Substitutions in a nanobody designed against ThiS

The target was the sulfur carrier protein ThiS from Pseudomonadota.

Target sequence: MSETLHVQLNGETRRLEPGATITALLEAERLAERRVAVEVNGEIVPRGRHAEHALRDGDKIEIVHALGGG

Starting nanobody (numbered sequentially, as is the target): QVQLQESGGGSVQPGGSLTLSCAASGYTSSIVAMGWFRQAPGKENEGVAAILIRFDMITYADSVKGRFTISRDNAKDTVYLRMNSLKPEDTAIYYCASMTRPRYGANAYDYWGQGTQVTVSS

All structures and binding effects described here were computed, not measured.

Trial 1. The nanobody received L52Y in CDR2 together with P102D and Y104W in CDR3. L52 had rested against target V64 and A66, while P102 met target E62 and V64 and hydrogen-bonded through its backbone to target N10. Y104 had contacted target N10, L31, I63 and H65 and hydrogen-bonded to target E29. Predicted affinity was lower, and the starting design remained the running best. The variant could not be placed reliably on the target. Larger rings may have crowded the interface, or the aspartate may have been repelled by target E62, but these effects could not be separated.

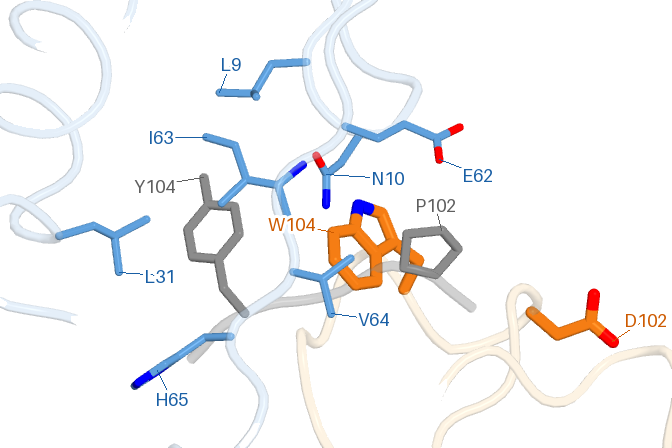
Y104W and P102D laid onto the earlier pose near target N10, L31, E62 and H65, with old side chains gray, new ones orange and target residues blue. Only one of the repeated predictions is pictured each time, with dashes for its possible hydrogen bonds; only those that persist from model to model count as bonds in the text.

Trial 2. R103G removed the side chain of a CDR3 residue whose backbone hydrogen-bonded to the backbone of target H65. The calculation favored the substitution, which entered the running best. G103 kept that bond, and binder G105 gained its own backbone bond to target H65. Binder P102 and Y104 lost their contacts with target N10, as did binder A50 with target A66. Glycine's conformational freedom probably helped the loop align with the target strand.

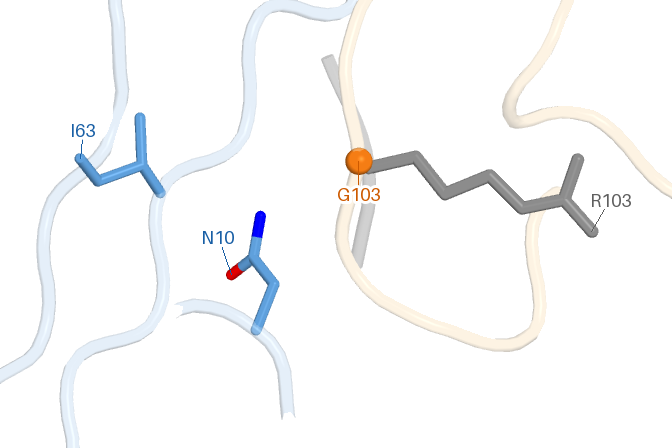
R103G beside target N10 and I63.

Trial 3. Y109I replaced a CDR3 tyrosine that lay against target A66 and hydrogen-bonded to its backbone. Predicted affinity was far lower, and the tyrosine was retained. No dependable binding geometry emerged. Isoleucine has neither a flat ring nor a hydroxyl, and the loss of either could have mattered.

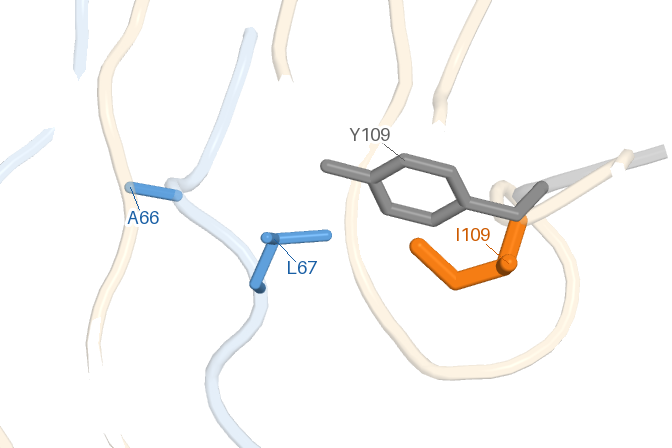
Y109I near target A66 and L67.

Trial 4. In CDR2, A50Q lengthened a side chain that touched target L67. The calculation strongly disfavored it, leaving the running best unchanged. The position of the nanobody on ThiS became uncertain, perhaps because a long polar side chain could neither fit nor find hydrogen-bond partners beside the target leucine.

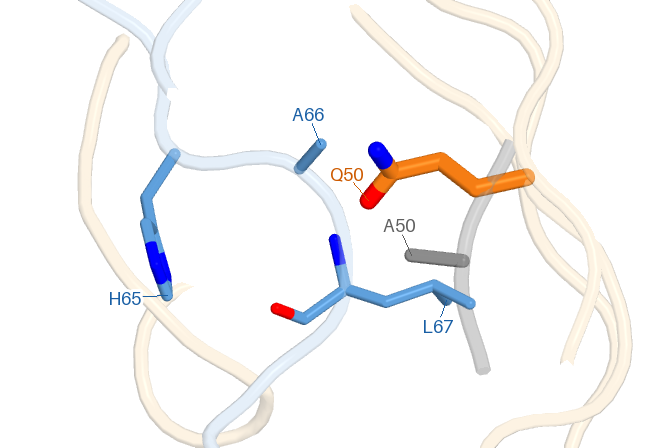
A50Q near target H65, A66 and L67.

Trial 5. F55A removed a CDR2 ring that spanned target A37, V38, E39, I44 and V64. Predicted affinity rose, and the variant became the running best. A55 only grazed target A37 and I44. Its neighbor, binder R54, gave up a salt bridge with target E62 but settled against target E39 and hydrogen-bonded to the backbone of target G42. The ring, despite its broad contact, may have kept the arginine from a better position.

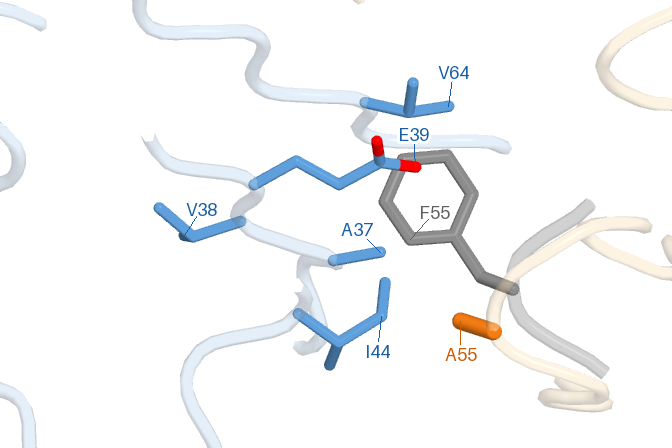
F55A with target A37, V38, E39, I44 and V64.

Trial 6. Y109H put a smaller, nitrogen-containing ring in place of the CDR3 tyrosine that touched target A66 and bonded to its backbone. Predicted affinity was essentially unchanged, and the substitution was not carried forward. H109 still lay against target A66 but made no hydrogen bond to it. Taken with the isoleucine result, this suggested that a flat ring mattered more here than the hydroxyl.

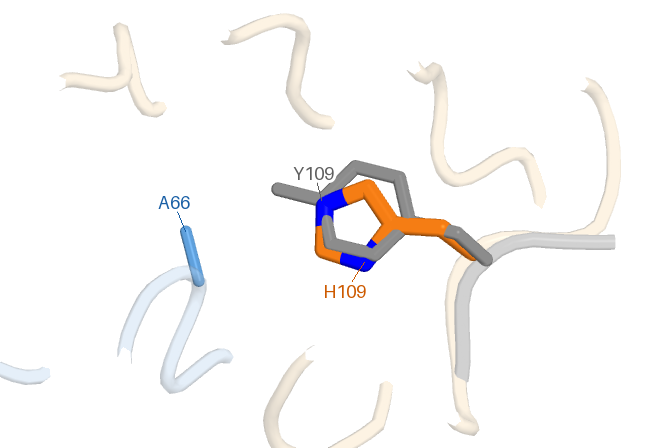
Y109H beside target A66.

Trial 7. P102R exchanged the CDR3 proline adjoining target E62 and V64 for a long, positively charged residue. The variant was heavily disfavored by the calculation and was set aside. It yielded no well-defined complex, even though the nearby target glutamate offered an opposite charge. Proline may have been needed to shape the loop, or there may have been too little room for arginine.

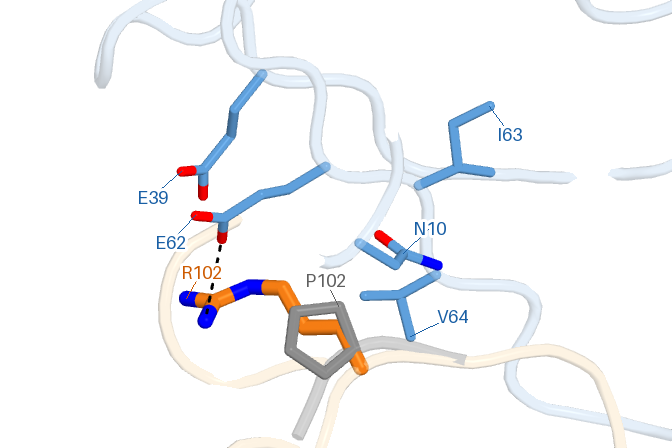
P102R near target N10, E39, E62 and V64.

Trial 8. T59L introduced a larger, nonpolar side chain at a CDR2 position in contact with target L67. The calculation showed no clear preference, so T59 stayed. L59 reached target R35 as well as L67, while binder Y104 lost its close packing against target E29. The position evidently had room for a hydrophobic residue, although the added contact brought no net predicted benefit.

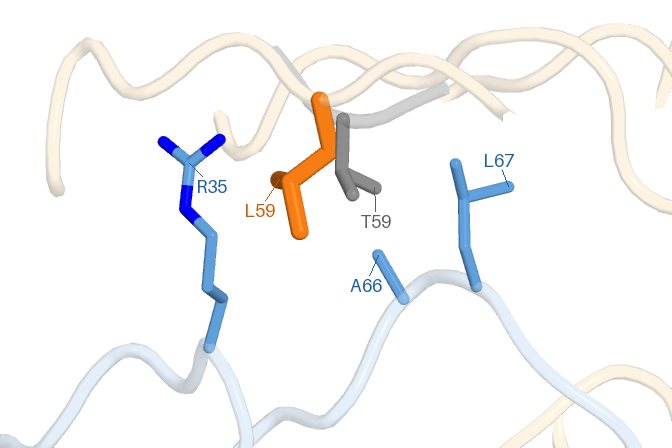
T59L with target R35, A66 and L67.

Trial 9. Y104I replaced the CDR3 tyrosine that hydrogen-bonded to target E29 and nestled among target E29, L31, I63 and H65. A large fall in predicted affinity followed, and the running best stood. I104 kept target L31 and H65 but no longer reached E29 or I63. Hydrophobic character alone appeared insufficient at a site where tyrosine supplied both a broad ring and a polar tip.

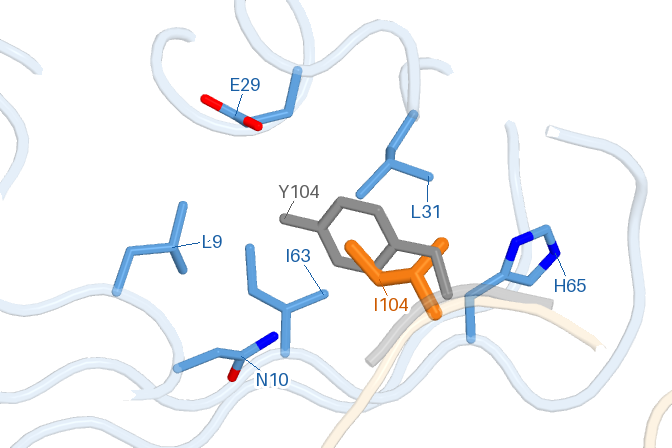
Y104I with target E29, L31, I63 and H65.

Trial 10. L52I moved the branch point of a CDR2 side chain seated on target A37, V64 and A66. Predicted affinity was higher, and I52 joined the running best. It touched the same target residues, while binder T59 gained a hydrogen bond to target R35. Branching closer to the backbone may have suited this nonpolar patch or steadied the binder strand, though the contacts at position 52 did not themselves explain the gain.

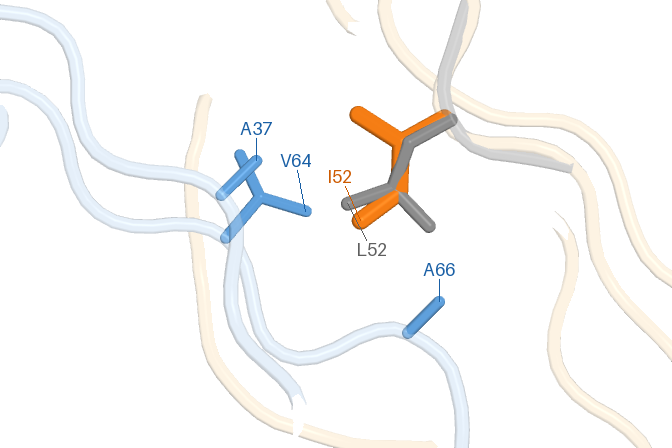
L52I against target A37, V64 and A66.

Trial 11. A50L and T59N in CDR2 were combined with Y104L in CDR3. A50 had touched target A66 and L67, and T59 had met target L67 and hydrogen-bonded to target R35. Y104 had bonded to target E29 and lain against target L31, I63 and H65. The calculation strongly disfavored the combination, and none of it was kept. The modelled arrangement was unreliable. Crowding at position 50 and loss of the tyrosine were both plausible causes, given the earlier single substitutions.

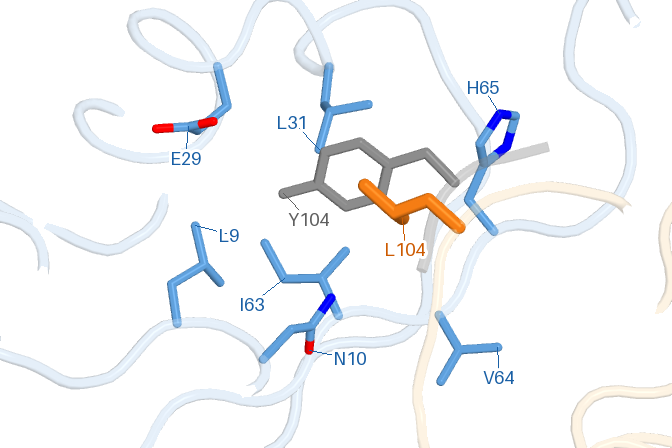
Y104L near target E29, L31, I63 and H65.

Trial 12. CDR3 received Y104R, G105V and Y109D. Y104 had occupied the site formed by target E29, L31, I63 and H65, G105 had paired its backbone with that of target H65, and Y109 had touched and bonded to target A66. Predicted affinity dropped steeply, so the running best was unaltered. No convincing docked structure was obtained. Charges replaced both rings, and valine may have restricted the backbone, but no single substitution could be blamed.

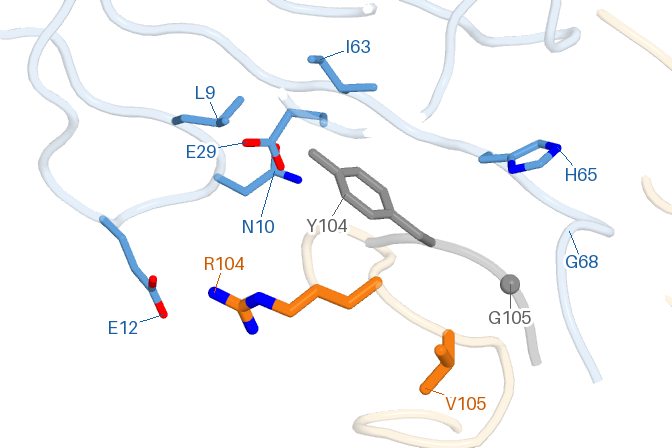
Y104R and G105V laid onto the earlier pose near target E29, I63, H65 and G68.

Trial 13. A106E placed a negative charge at a CDR3 position that only brushed target G68. The calculation was about neutral toward it, and the running best kept its alanine. E106 made no persistent contact with the target and probably faced solvent, where a charge is easily accommodated.

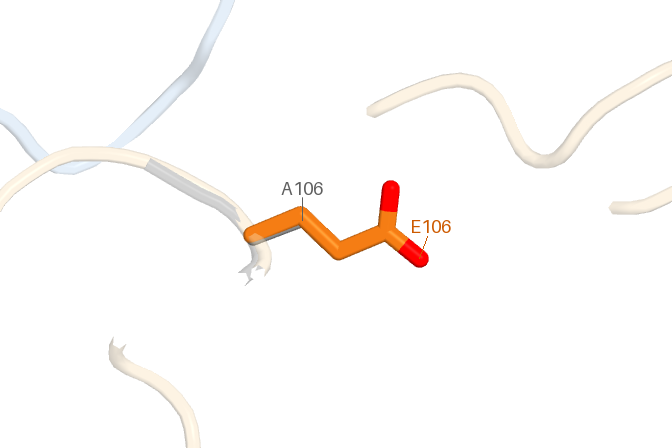
A106E, with no target residue near enough to be drawn.

Trial 14. Y104D substituted a short acidic side chain for the CDR3 tyrosine bonded to target E29 and bordered by target L31, I63 and H65. Predicted affinity was much lower, and the substitution was dropped. D104 touched and hydrogen-bonded to target H65 but lost the other partners. The new bond apparently could not make up for the missing ring, and the carboxylate may also have been repelled by target E29.

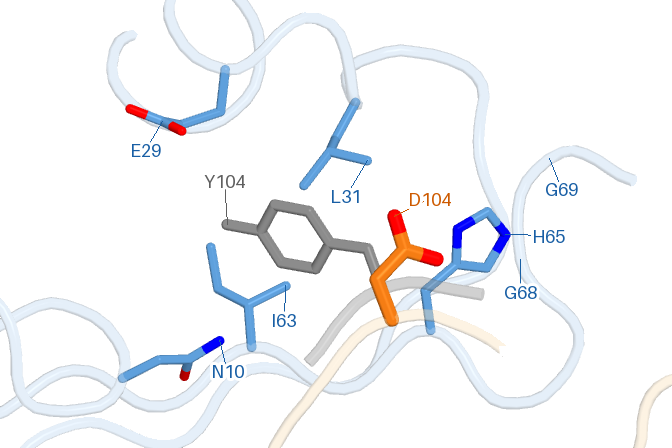
Y104D with target E29, L31, I63 and H65.

Trial 15. I58M and T59I in CDR2 were made along with A106E in CDR3. The backbone of I58 had hydrogen-bonded to target R35, T59 had bonded to the same arginine and touched target L67, and A106 had made marginal contact with target G68. The calculation favored this variant, and all three substitutions passed into the running best. I59 lay against target R35 and L67, whereas M58 and E106 had no lasting target contact, and the hydrogen bonds from positions 58 and 59 were gone. A106E alone had been neutral, which pointed tentatively to the CDR2 pair. Isoleucine may have fitted well between the target leucine and the arginine's aliphatic stem, but leucine had reached the same residues without benefit, so the contacts left the gain unexplained.

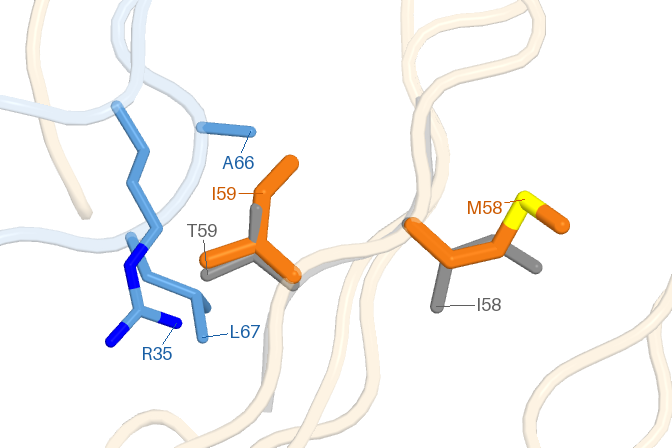
T59I and I58M near target R35, A66 and L67.

Trial 16. P102L replaced the CDR3 proline, which at this stage touched only target E62. The result was a far lower predicted affinity, and the proline remained. The nanobody had no well-determined placement. Since a nonpolar replacement fared as poorly as a charged one, the compact shape or backbone constraint of proline was probably what counted.

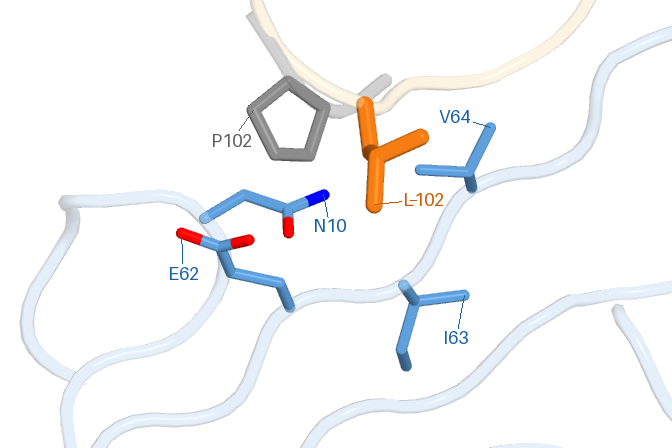
P102L laid onto the earlier pose near target N10, E62, I63 and V64.

Trial 17. Y104T offered a hydroxyl on a much shorter side chain where the CDR3 tyrosine had bonded to target E29 and contacted target L31, I63 and H65. It was disfavored by the calculation and not adopted. T104 touched only target H65, its hydroxyl presumably too close to the backbone to reach the glutamate. The contacts did not show why the penalty was milder than for isoleucine or aspartate, which had been tested in earlier backgrounds.

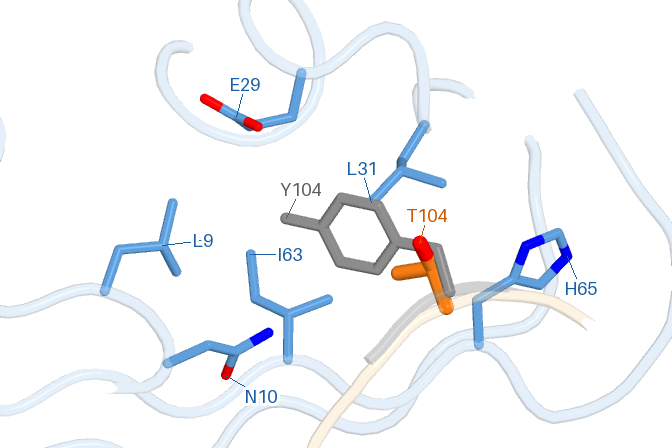
Y104T with target E29, L31, I63 and H65.

Trial 18. A50V and A55D in CDR2 accompanied Y109R in CDR3. A50 had sat against target A66 and L67, A55 had lightly touched target A37 and I44, and Y109 had contacted and bonded to target A66. Predicted affinity fell sharply, and the running best was retained. No binding mode could be assigned with confidence. Added bulk at position 50, an acid near target E39 and loss of the ring at position 109 could each have contributed.

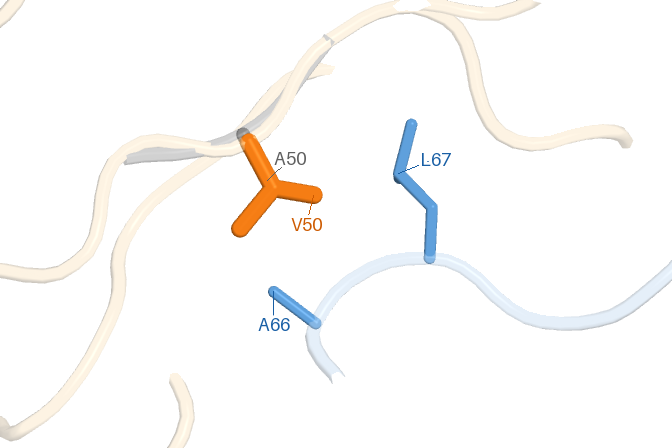
A50V laid onto the earlier pose beside target A66 and L67.

Trial 19. A50I in CDR2 was combined with P102A and G103D in CDR3. A50 had adjoined target A66 and L67, P102 had touched target E62, and G103 had formed a backbone hydrogen bond with target H65. The calculation disfavored the set by a wide margin, and it was discarded. The complex was again poorly defined. The result was consistent with limited space at position 50 and a need for the proline and glycine to shape the loop, without isolating any of them.

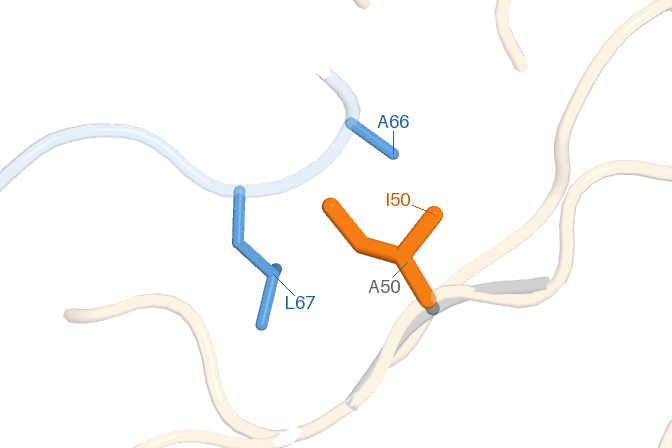
A50I laid onto the earlier pose beside target A66 and L67.

The best design overall was that of trial 15, carrying L52I, F55A, I58M, T59I, R103G and A106E. Its predicted affinity was far higher than that of the starting nanobody, and its interface was modelled with confidence.

Final nanobody: QVQLQESGGGSVQPGGSLTLSCAASGYTSSIVAMGWFRQAPGKENEGVAAIIIRADMMIYADSVKGRFTISRDNAKDTVYLRMNSLKPEDTAIYYCASMTRPGYGENAYDYWGQGTQVTVSS

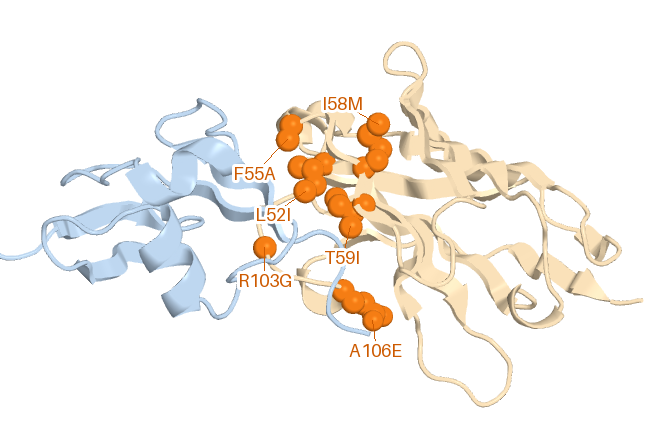
The final complex, with the target pale blue, the binder pale orange and side chains that differ from the start shown as orange spheres.

The predictions favored a binder that gripped target residues 62 to 67 with both CDR3 and CDR2. In CDR3, G103 and G105 paired their backbones with that of target H65, while P102 and M99 covered target E62 and V64, respectively. Tyrosine was preferred at binder position 104, probably because it could lie against target L31, I63 and H65 while reaching target E29. Position 109 appeared to need a flat ring against target A66, with histidine about as acceptable as tyrosine.

In CDR2, the calculation favored closely fitting nonpolar side chains: alanine at position 50 beside target A66 and L67, and isoleucine at position 52 over target A37, V64 and A66. Alanine was preferred to phenylalanine at position 55, next to binder R54, which formed a salt bridge with target E39 and bonded to the backbone of target G42. Binder M57, never varied, covered target R35, V36 and A37. Position 59 accepted threonine, leucine or isoleucine beside target R35 and L67, and position 106 tolerated a negative charge. Framework residue K65 of the binder remained near the like charge of target R35, a possible liability that was not tested.

The predictions argued against enlarging binder A50, replacing P102, shortening Y104 or removing the ring at position 109, although several of the variants behind this advice carried more than one substitution. They also gave no reason to add bulk merely for more contact, since removing the large side chains at positions 55 and 103 raised predicted affinity.